# Designing an antibody Fv against an Aquificales nucleotidyltransferase domain protein

The target, a polymerase beta nucleotidyltransferase domain-containing protein from Aquificales (possibly one domain of it): MRLYDFEKKALKRIFEDFDGEIYIFGSRLKNDKKGGDIDIILKPKKKLFLKDILKIQAKYFLLTDTNIDIIQYDENNPFIKEVMKNAKKLDLSSL

The starting Fv: VH: EVQLVESGGGLVQPGGSLRLSCAASGFTFSYRYMSWVRQAPGKGLEWVSVIKSDGSTNYADSVKGRFTISRHNSKNTLYLQMNSLRAEDTAVYYCARNGPLFGVWGQGTTVTVSS VL: DIVMTQSPSFLSASVGDRVTITCRASQGIYFFLAWYQQKPGKAPKLLIYAADDLFSGVPSRFSGSGSGTEFTLTISSLQPEDFATYYCQQNNPSSPSTFGQGTKLEIK

Backbone model:
């Protein structure tokens, strides 16, 4: 999993009050020579509204000048079920 | 620690040119948007220009066509080339890292445009 | 360009007072709004980002609120060290950044 120090700090900040599980998937799990976007699946204990997700993404952009792609876990979504097979749980305390 | 240090300010006549530099340290410079912000004596803050991580730029209307922002990522240095200077360009020029993480501004360099 | 308008331009208050400064955007900026404090002869210091998030090391008496076009900075119990000029800044990714004209806060 490839995360720069400024990305780790931003992730800890935007999720500091988040209650649930955070998963990373996509190119950041691979050793490619490009950084790629950070792709996140949230599995919150309380369902989030779209406005909540958009604010989290905006805060990440304000902290880093880069984008983060966040989707909420949905067991009925085939794409999410497929990516969850290889997604890794993100432990904020270890960042 | 994160630091921004401006240099290159001075006294210059109207119509002249000046190049400001900003030395950055303590963060991954190439990933951050960088801005110049100026403050005329006794006046408020005026955003001047931004350069994004991909090298794209934008300018305030008041400086468009006269000022050029640039960066040298391997030297961790931001530049502002100022041409066709006018009396109203007299200000303290701050280098600022965009975005609020760490909230970093330099201490400023003074440009005075006077006959 | 997005014009940012602060009110009041000047404010005088006593230690312990609750003060409120407002900032209005000429078009919607969602919550891409920051507040800065500047003391004479010093560079600005970030207080609030994303409209309502307190920057690290900033006292909890400072708070921000708002979204869209109207935003407020509140100091819940004014302290002597809060004498300064306060600026709002919009940093919507789709447009050039702009500052409000400033609010000078004097302590009685």

The site consists of target helix residues F6, R13, I14, K55, A58, K59, F61, L62, L63 and T64, with Y4 and D65 in loops. The heavy chain starts against Y4, F6 and the F61–D65 stretch, while the light chain shares that stretch and covers R13, K55, A58 and K59. Numbering is sequential along each chain.

All structures and swap effects are computational predictions, not measurements. Each round is built on and compared with the current lead, initially the starting Fv.

## Round 1: heavy Y33K, light F31A

Heavy Y33K with light F31A ranks far lower. In the lead, heavy Y33 rests against target F61 and D65, and light F31 covers target K55 and A58. The variant cannot be placed reliably. Alanine gives up most of a hydrophobic contact, and lysine's potential attraction to D65 does not rescue the pair.

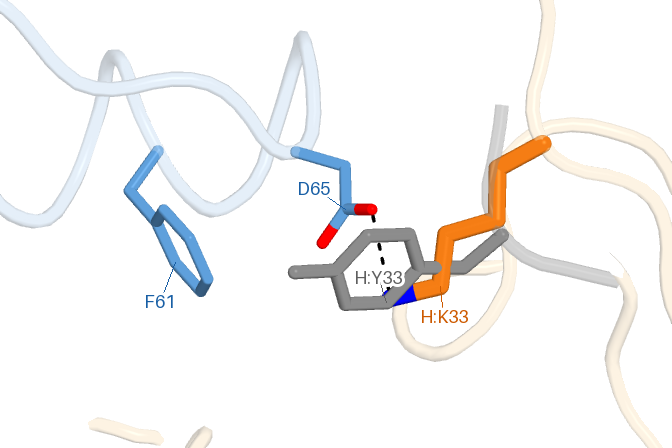
Heavy Y33K near target F61 and D65, with the old side chain gray, the new one orange and target residues blue. Throughout, dashed lines are the polar contacts of just the one model drawn; the description keeps to bonds found in a majority of the models.

## Round 2: heavy Y31D, light F31I

Heavy Y31D and light F31I rank level with the lead, which stays. Heavy D31 still touches target Y4 and F6 but loses the hydrogen bond to Y4, and heavy R32 loses its polar links to target L63 and D65. Light I31 keeps phenylalanine's contacts with target K55 and A58, suggesting that an aliphatic side chain can serve there.

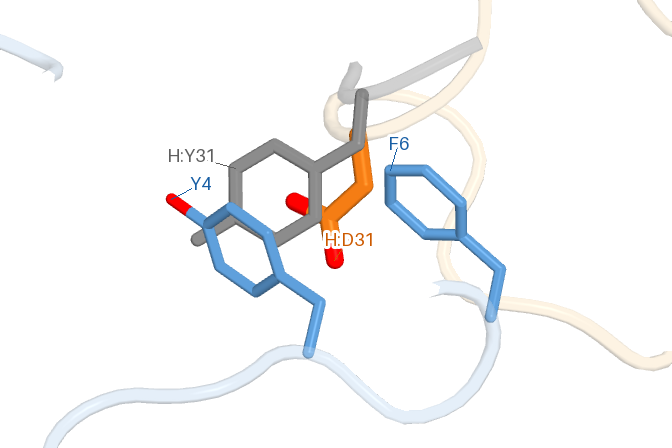
Heavy Y31D by target Y4 and F6, with the old binder laid onto the new pose.

## Round 3: heavy G99I, light F31E

The ranking falls far lower with heavy G99I and light F31E, and the pose becomes uncertain. Heavy G99 only grazes target L62 and D65, where isoleucine may crowd the loop. Glutamate could pair with target K55, but it is a poor substitute for the nonpolar surface that light F31 lays over target A58.

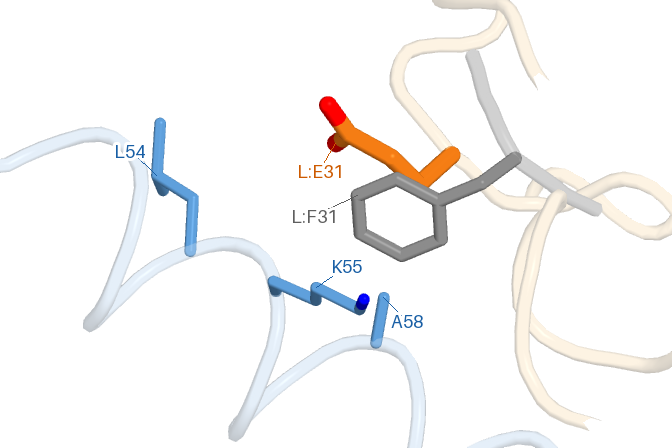
Light F31E beside target L54, K55 and A58.

## Round 4: light A50L, D52W

Light A50L/D52W ranks lower, with no dependable pose. Light A50 sits against target K59, perhaps with little room for leucine. Light D52 forms a salt bridge with target K55 that tryptophan cannot make. Either swap could be responsible.

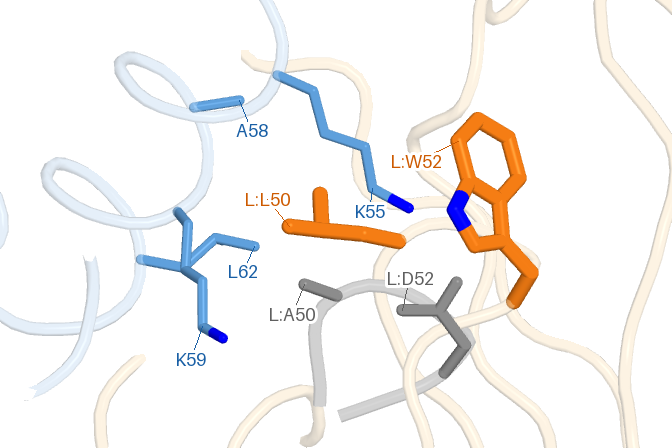
Light A50L/D52W with target K55, A58, K59 and L62.

## Round 5: light D53Y, P93F

With light D53Y/P93F, the design ranks far lower and finds no settled placement. Tyrosine removes the charge that pairs light D53 with target K59. Phenylalanine replaces a compact proline lying against target F61, and may change the shape of CDR-L3.

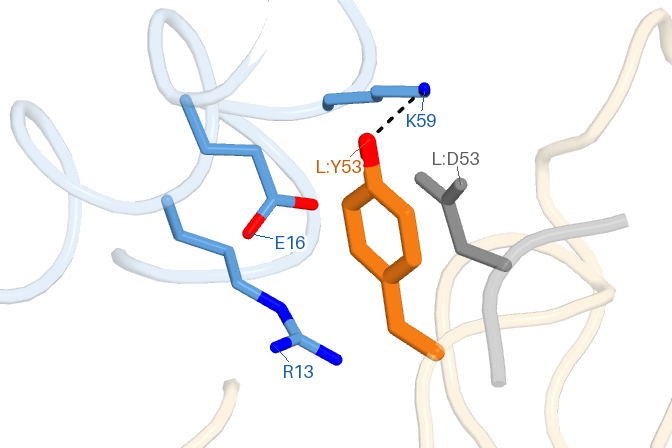
Light D53Y near target R13, E16 and K59.

## Round 6: light F31R, A50L

Light F31R/A50L ranks far lower, and its pose is unreliable. Arginine brings positive charge to a position facing target K55, while leucine again enlarges the side chain next to target K59. Repulsion and crowding are both plausible.

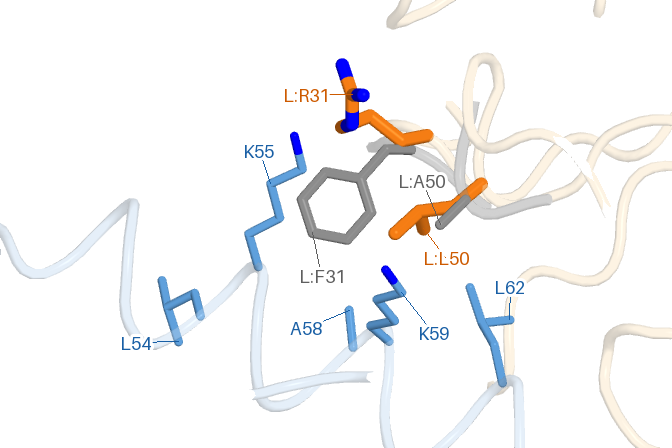
Light F31R/A50L among target L54, K55, A58, K59 and L62.

## Round 7: heavy Y33N, light F55I

Heavy Y33N plus light F55I ranks higher and becomes the current lead. Heavy N33 gives up tyrosine's contact with target F61 but hydrogen-bonds to target D65, a natural partner for a small polar residue. Light I55 brushes target R13, where phenylalanine had no stable contact.

Nearby, heavy N98 gains a hydrogen bond to the target L63 backbone. Light Y49 loses its bond to target R13 and settles against K59. The gain cannot be assigned to one swap.

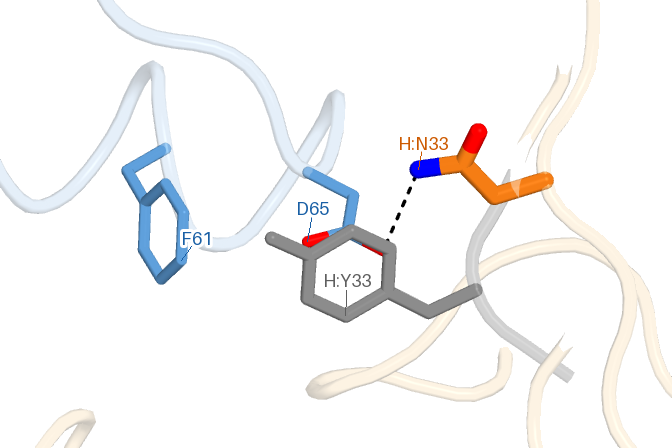
Heavy Y33N next to target F61 and D65.

## Round 8: heavy V50R, light N91F

Adding heavy V50R and light N91F gives a lower rank. Heavy R50 makes a salt bridge with target D65, where valine had no steady contact, and light F91 touches target L62 as asparagine did. Light F31 loses target A58. The added bulk may shift the fit, though the contacts do not clearly explain the drop.

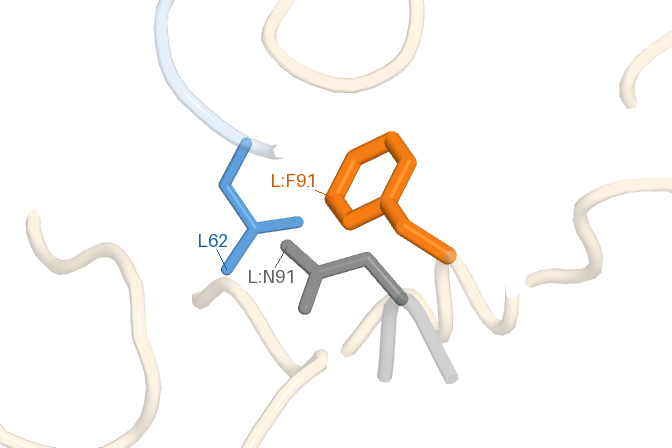
Light N91F beside target L62.

## Round 9: heavy Y31K, G103D

Heavy Y31K/G103D ranks higher, and both swaps carry forward. Heavy K31 keeps tyrosine's contact with target Y4 and adds a hydrogen bond, as suits a long side chain with a polar tip. Heavy 103 has no stable target contact before or after, but heavy N98 now also bonds to the target L62 backbone. Aspartate may therefore help indirectly, by shaping CDR-H3.

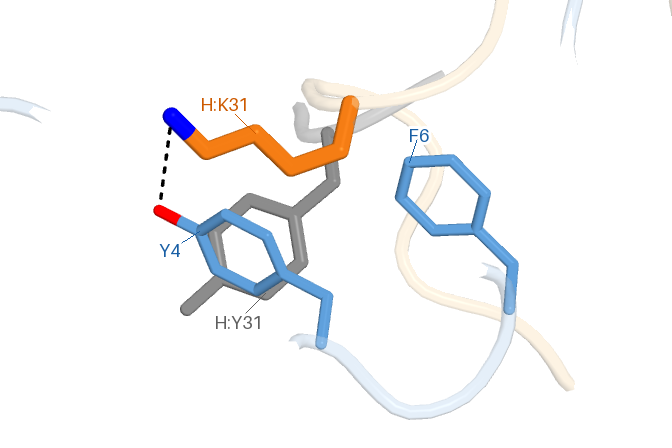
Heavy Y31K with target Y4 and F6.

## Round 10: light Y49R, L54V

Light Y49R/L54V lands far lower, without a trustworthy pose. Light Y49, a framework residue, spans target K59, L62 and L63, and arginine puts a positive charge on that largely nonpolar surface, beside a lysine. Light L54 bonds to target R13 through its backbone, which valine could in principle also do.

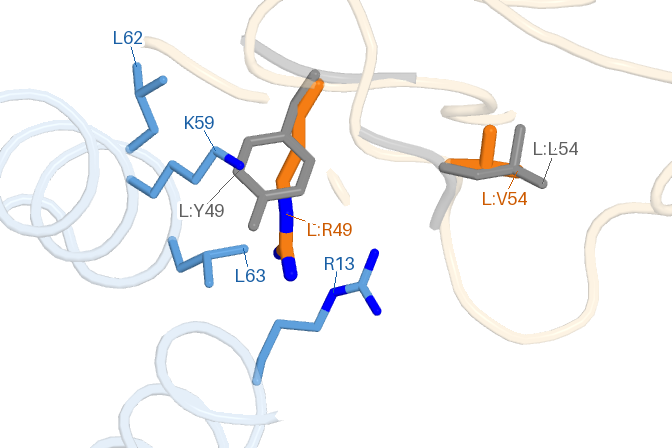
Light Y49R/L54V laid onto the earlier design's pose, with target R13, K59, L62 and L63.

## Round 11: heavy P100T, L101F

Heavy P100T/L101F ranks far lower. Heavy P100 nestles against target F61, L62 and D65, whereas threonine only skims them. Heavy F101 keeps target L62 and adds L63, and new hydrogen bonds form elsewhere. These additions seem not to offset the loss of proline's close, rigid fit.

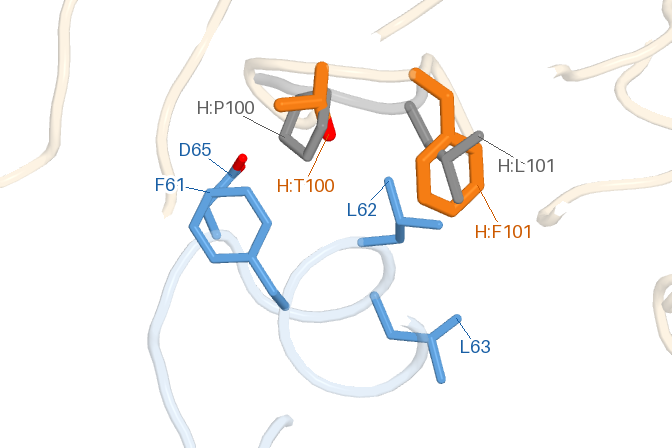
Heavy P100T/L101F against target F61, L62, L63 and D65.

## Round 12: heavy N33T, light F32T

Together, heavy N33T and light F32T rank higher and become the current lead. Heavy T33 preserves the hydrogen bond to target D65. Light T32 gives up phenylalanine's contacts with target A58 and L62, so that ring appears dispensable. Heavy T28 now reaches target Y4, and heavy R32 regains its bond to the target L63 backbone. Smaller side chains may let the Fv seat differently.

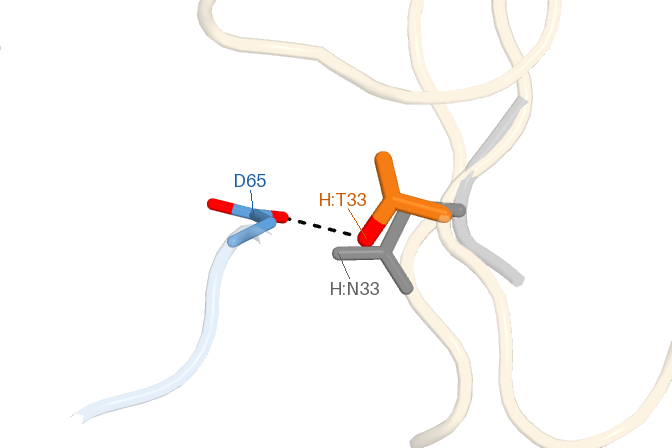
Heavy N33T beside target D65.

## Round 13: light D53N, I55V

Light D53N/I55V drops to a far lower rank, and the placement is in doubt. In the lead, light D53 forms salt bridges with both target R13 and K59. Asparagine keeps its shape but removes its charge. Light I55 only brushes R13, so the lost charge is the likelier cause.

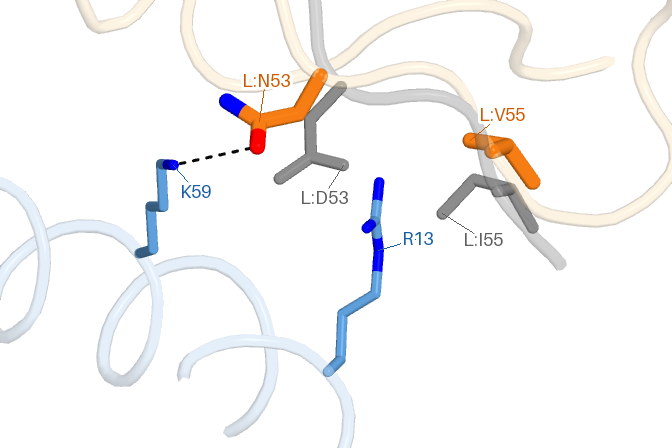
Light D53N/I55V near target R13 and K59.

## Round 14: heavy K31M, R32L

Heavy K31M/R32L ranks far lower. Methionine retains the contacts with target Y4 and F6, and leucine still touches F6. However, leucine cannot make arginine's hydrogen bond to the target L63 backbone, and heavy N98 loses its bond to target L62. Nonpolar contact alone seems insufficient along this edge.

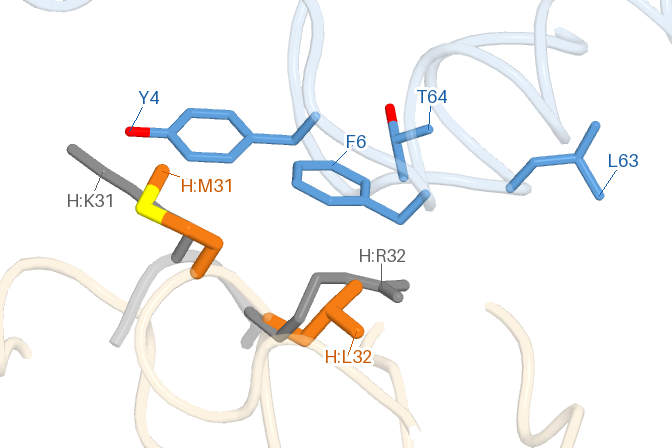
Heavy K31M/R32L with target Y4, F6, L63 and T64.

## Round 15: heavy R32W, light L54W

The pair heavy R32W and light L54W ranks far lower and yields no credible pose. Rigid tryptophan may be unable to follow arginine past target F6 to the L63 backbone. At light 54, the added bulk could disturb the backbone bond to target R13.

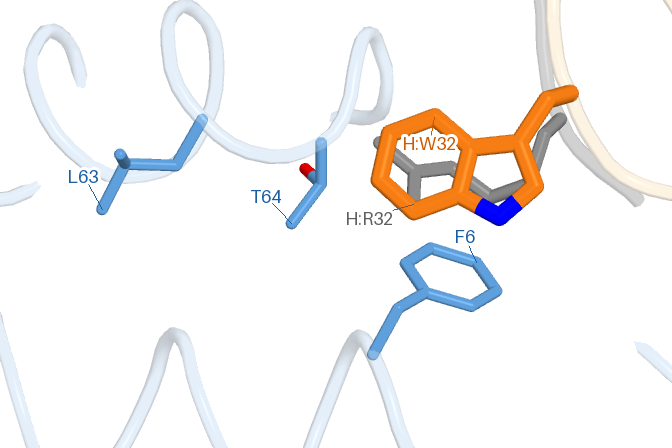
Heavy R32W near target F6, L63 and T64.

## Round 16: heavy P100I, light D53N

Heavy P100I with light D53N ranks lower. Heavy I100 keeps target F61 and L62 but loses D65. Light N53 makes a hydrogen bond to target K59 in place of the salt bridges. Heavy T33 and N98 lose their bonds to target D65 and L62 respectively, and new contacts elsewhere apparently fail to compensate.

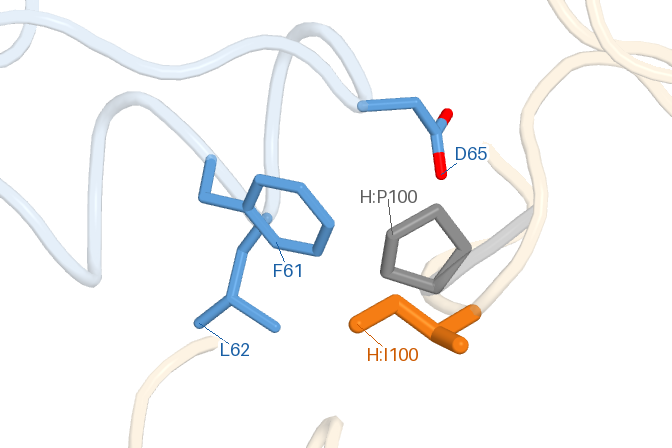
Heavy P100I against target F61, L62 and D65.

## Round 17: heavy L101A, light Y49F

Heavy L101A and light Y49F rank far lower, leaving the pose unresolved. Alanine removes most of the side chain that meets target L62. Phenylalanine keeps the ring that covers target K59, L62 and L63, losing only a hydroxyl with no evident target bond in the lead. This points toward the leucine, though neither swap is tested alone.

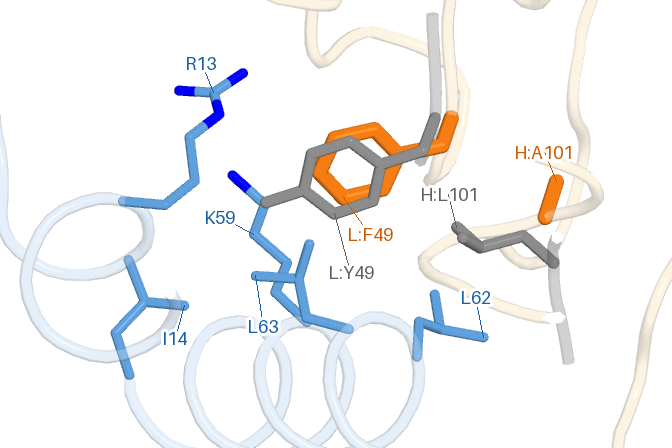
Heavy L101A and light Y49F with target R13, I14, K59, L62 and L63.

## The final design

The round 12 design is the best overall and ranks far higher than the start, with a confidently predicted interface. It carries heavy Y31K/Y33T/G103D and light F32T/F55I.

Final sequence: VH: EVQLVESGGGLVQPGGSLRLSCAASGFTFSKRTMSWVRQAPGKGLEWVSVIKSDGSTNYADSVKGRFTISRHNSKNTLYLQMNSLRAEDTAVYYCARNGPLFDVWGQGTTVTVSS VL: DIVMTQSPSFLSASVGDRVTITCRASQGIYFTLAWYQQKPGKAPKLLIYAADDLISGVPSRFSGSGSGTEFTLTISSLQPEDFATYYCQQNNPSSPSTFGQGTKLEIK

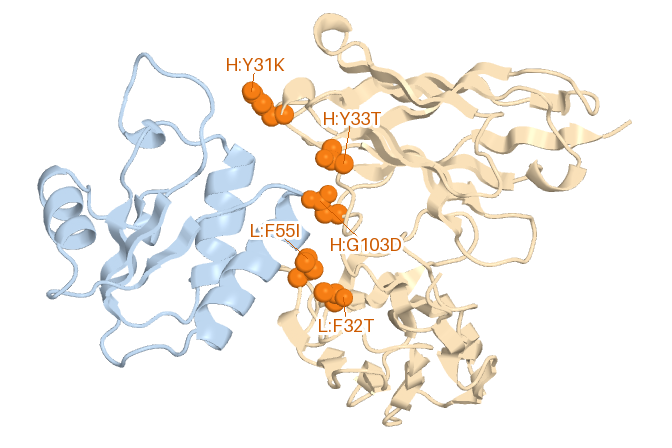
The final complex, with the target pale blue, the binder pale orange and side chains that differ from the start as orange spheres.

## What this target wants

Because the swaps come in pairs, preferences at single positions are inferences. The predictions favor a close, mostly nonpolar fit over target F61, L62 and L63, supplied by proline at heavy 100, leucine at heavy 101 and tyrosine at light 49, with light N91 and P93 alongside. Light 31 suits phenylalanine or isoleucine against target K55 and A58, and light 50 appears best left small.

Around that core, they favor polar partners. Aspartate at light 53 meets target R13 and K59, and threonine or asparagine at heavy 33 meets target D65. Heavy R32 and N98 bond to the target backbone at the helix end, while lysine at heavy 31 lies against target Y4 and F6.

The predictions disfavor removing the charge at light 53, putting alanine or a charged residue at light 31, replacing heavy P100, and making heavy 32 hydrophobic. Extra bulk also fares poorly, even in variants that gain a contact or a salt bridge.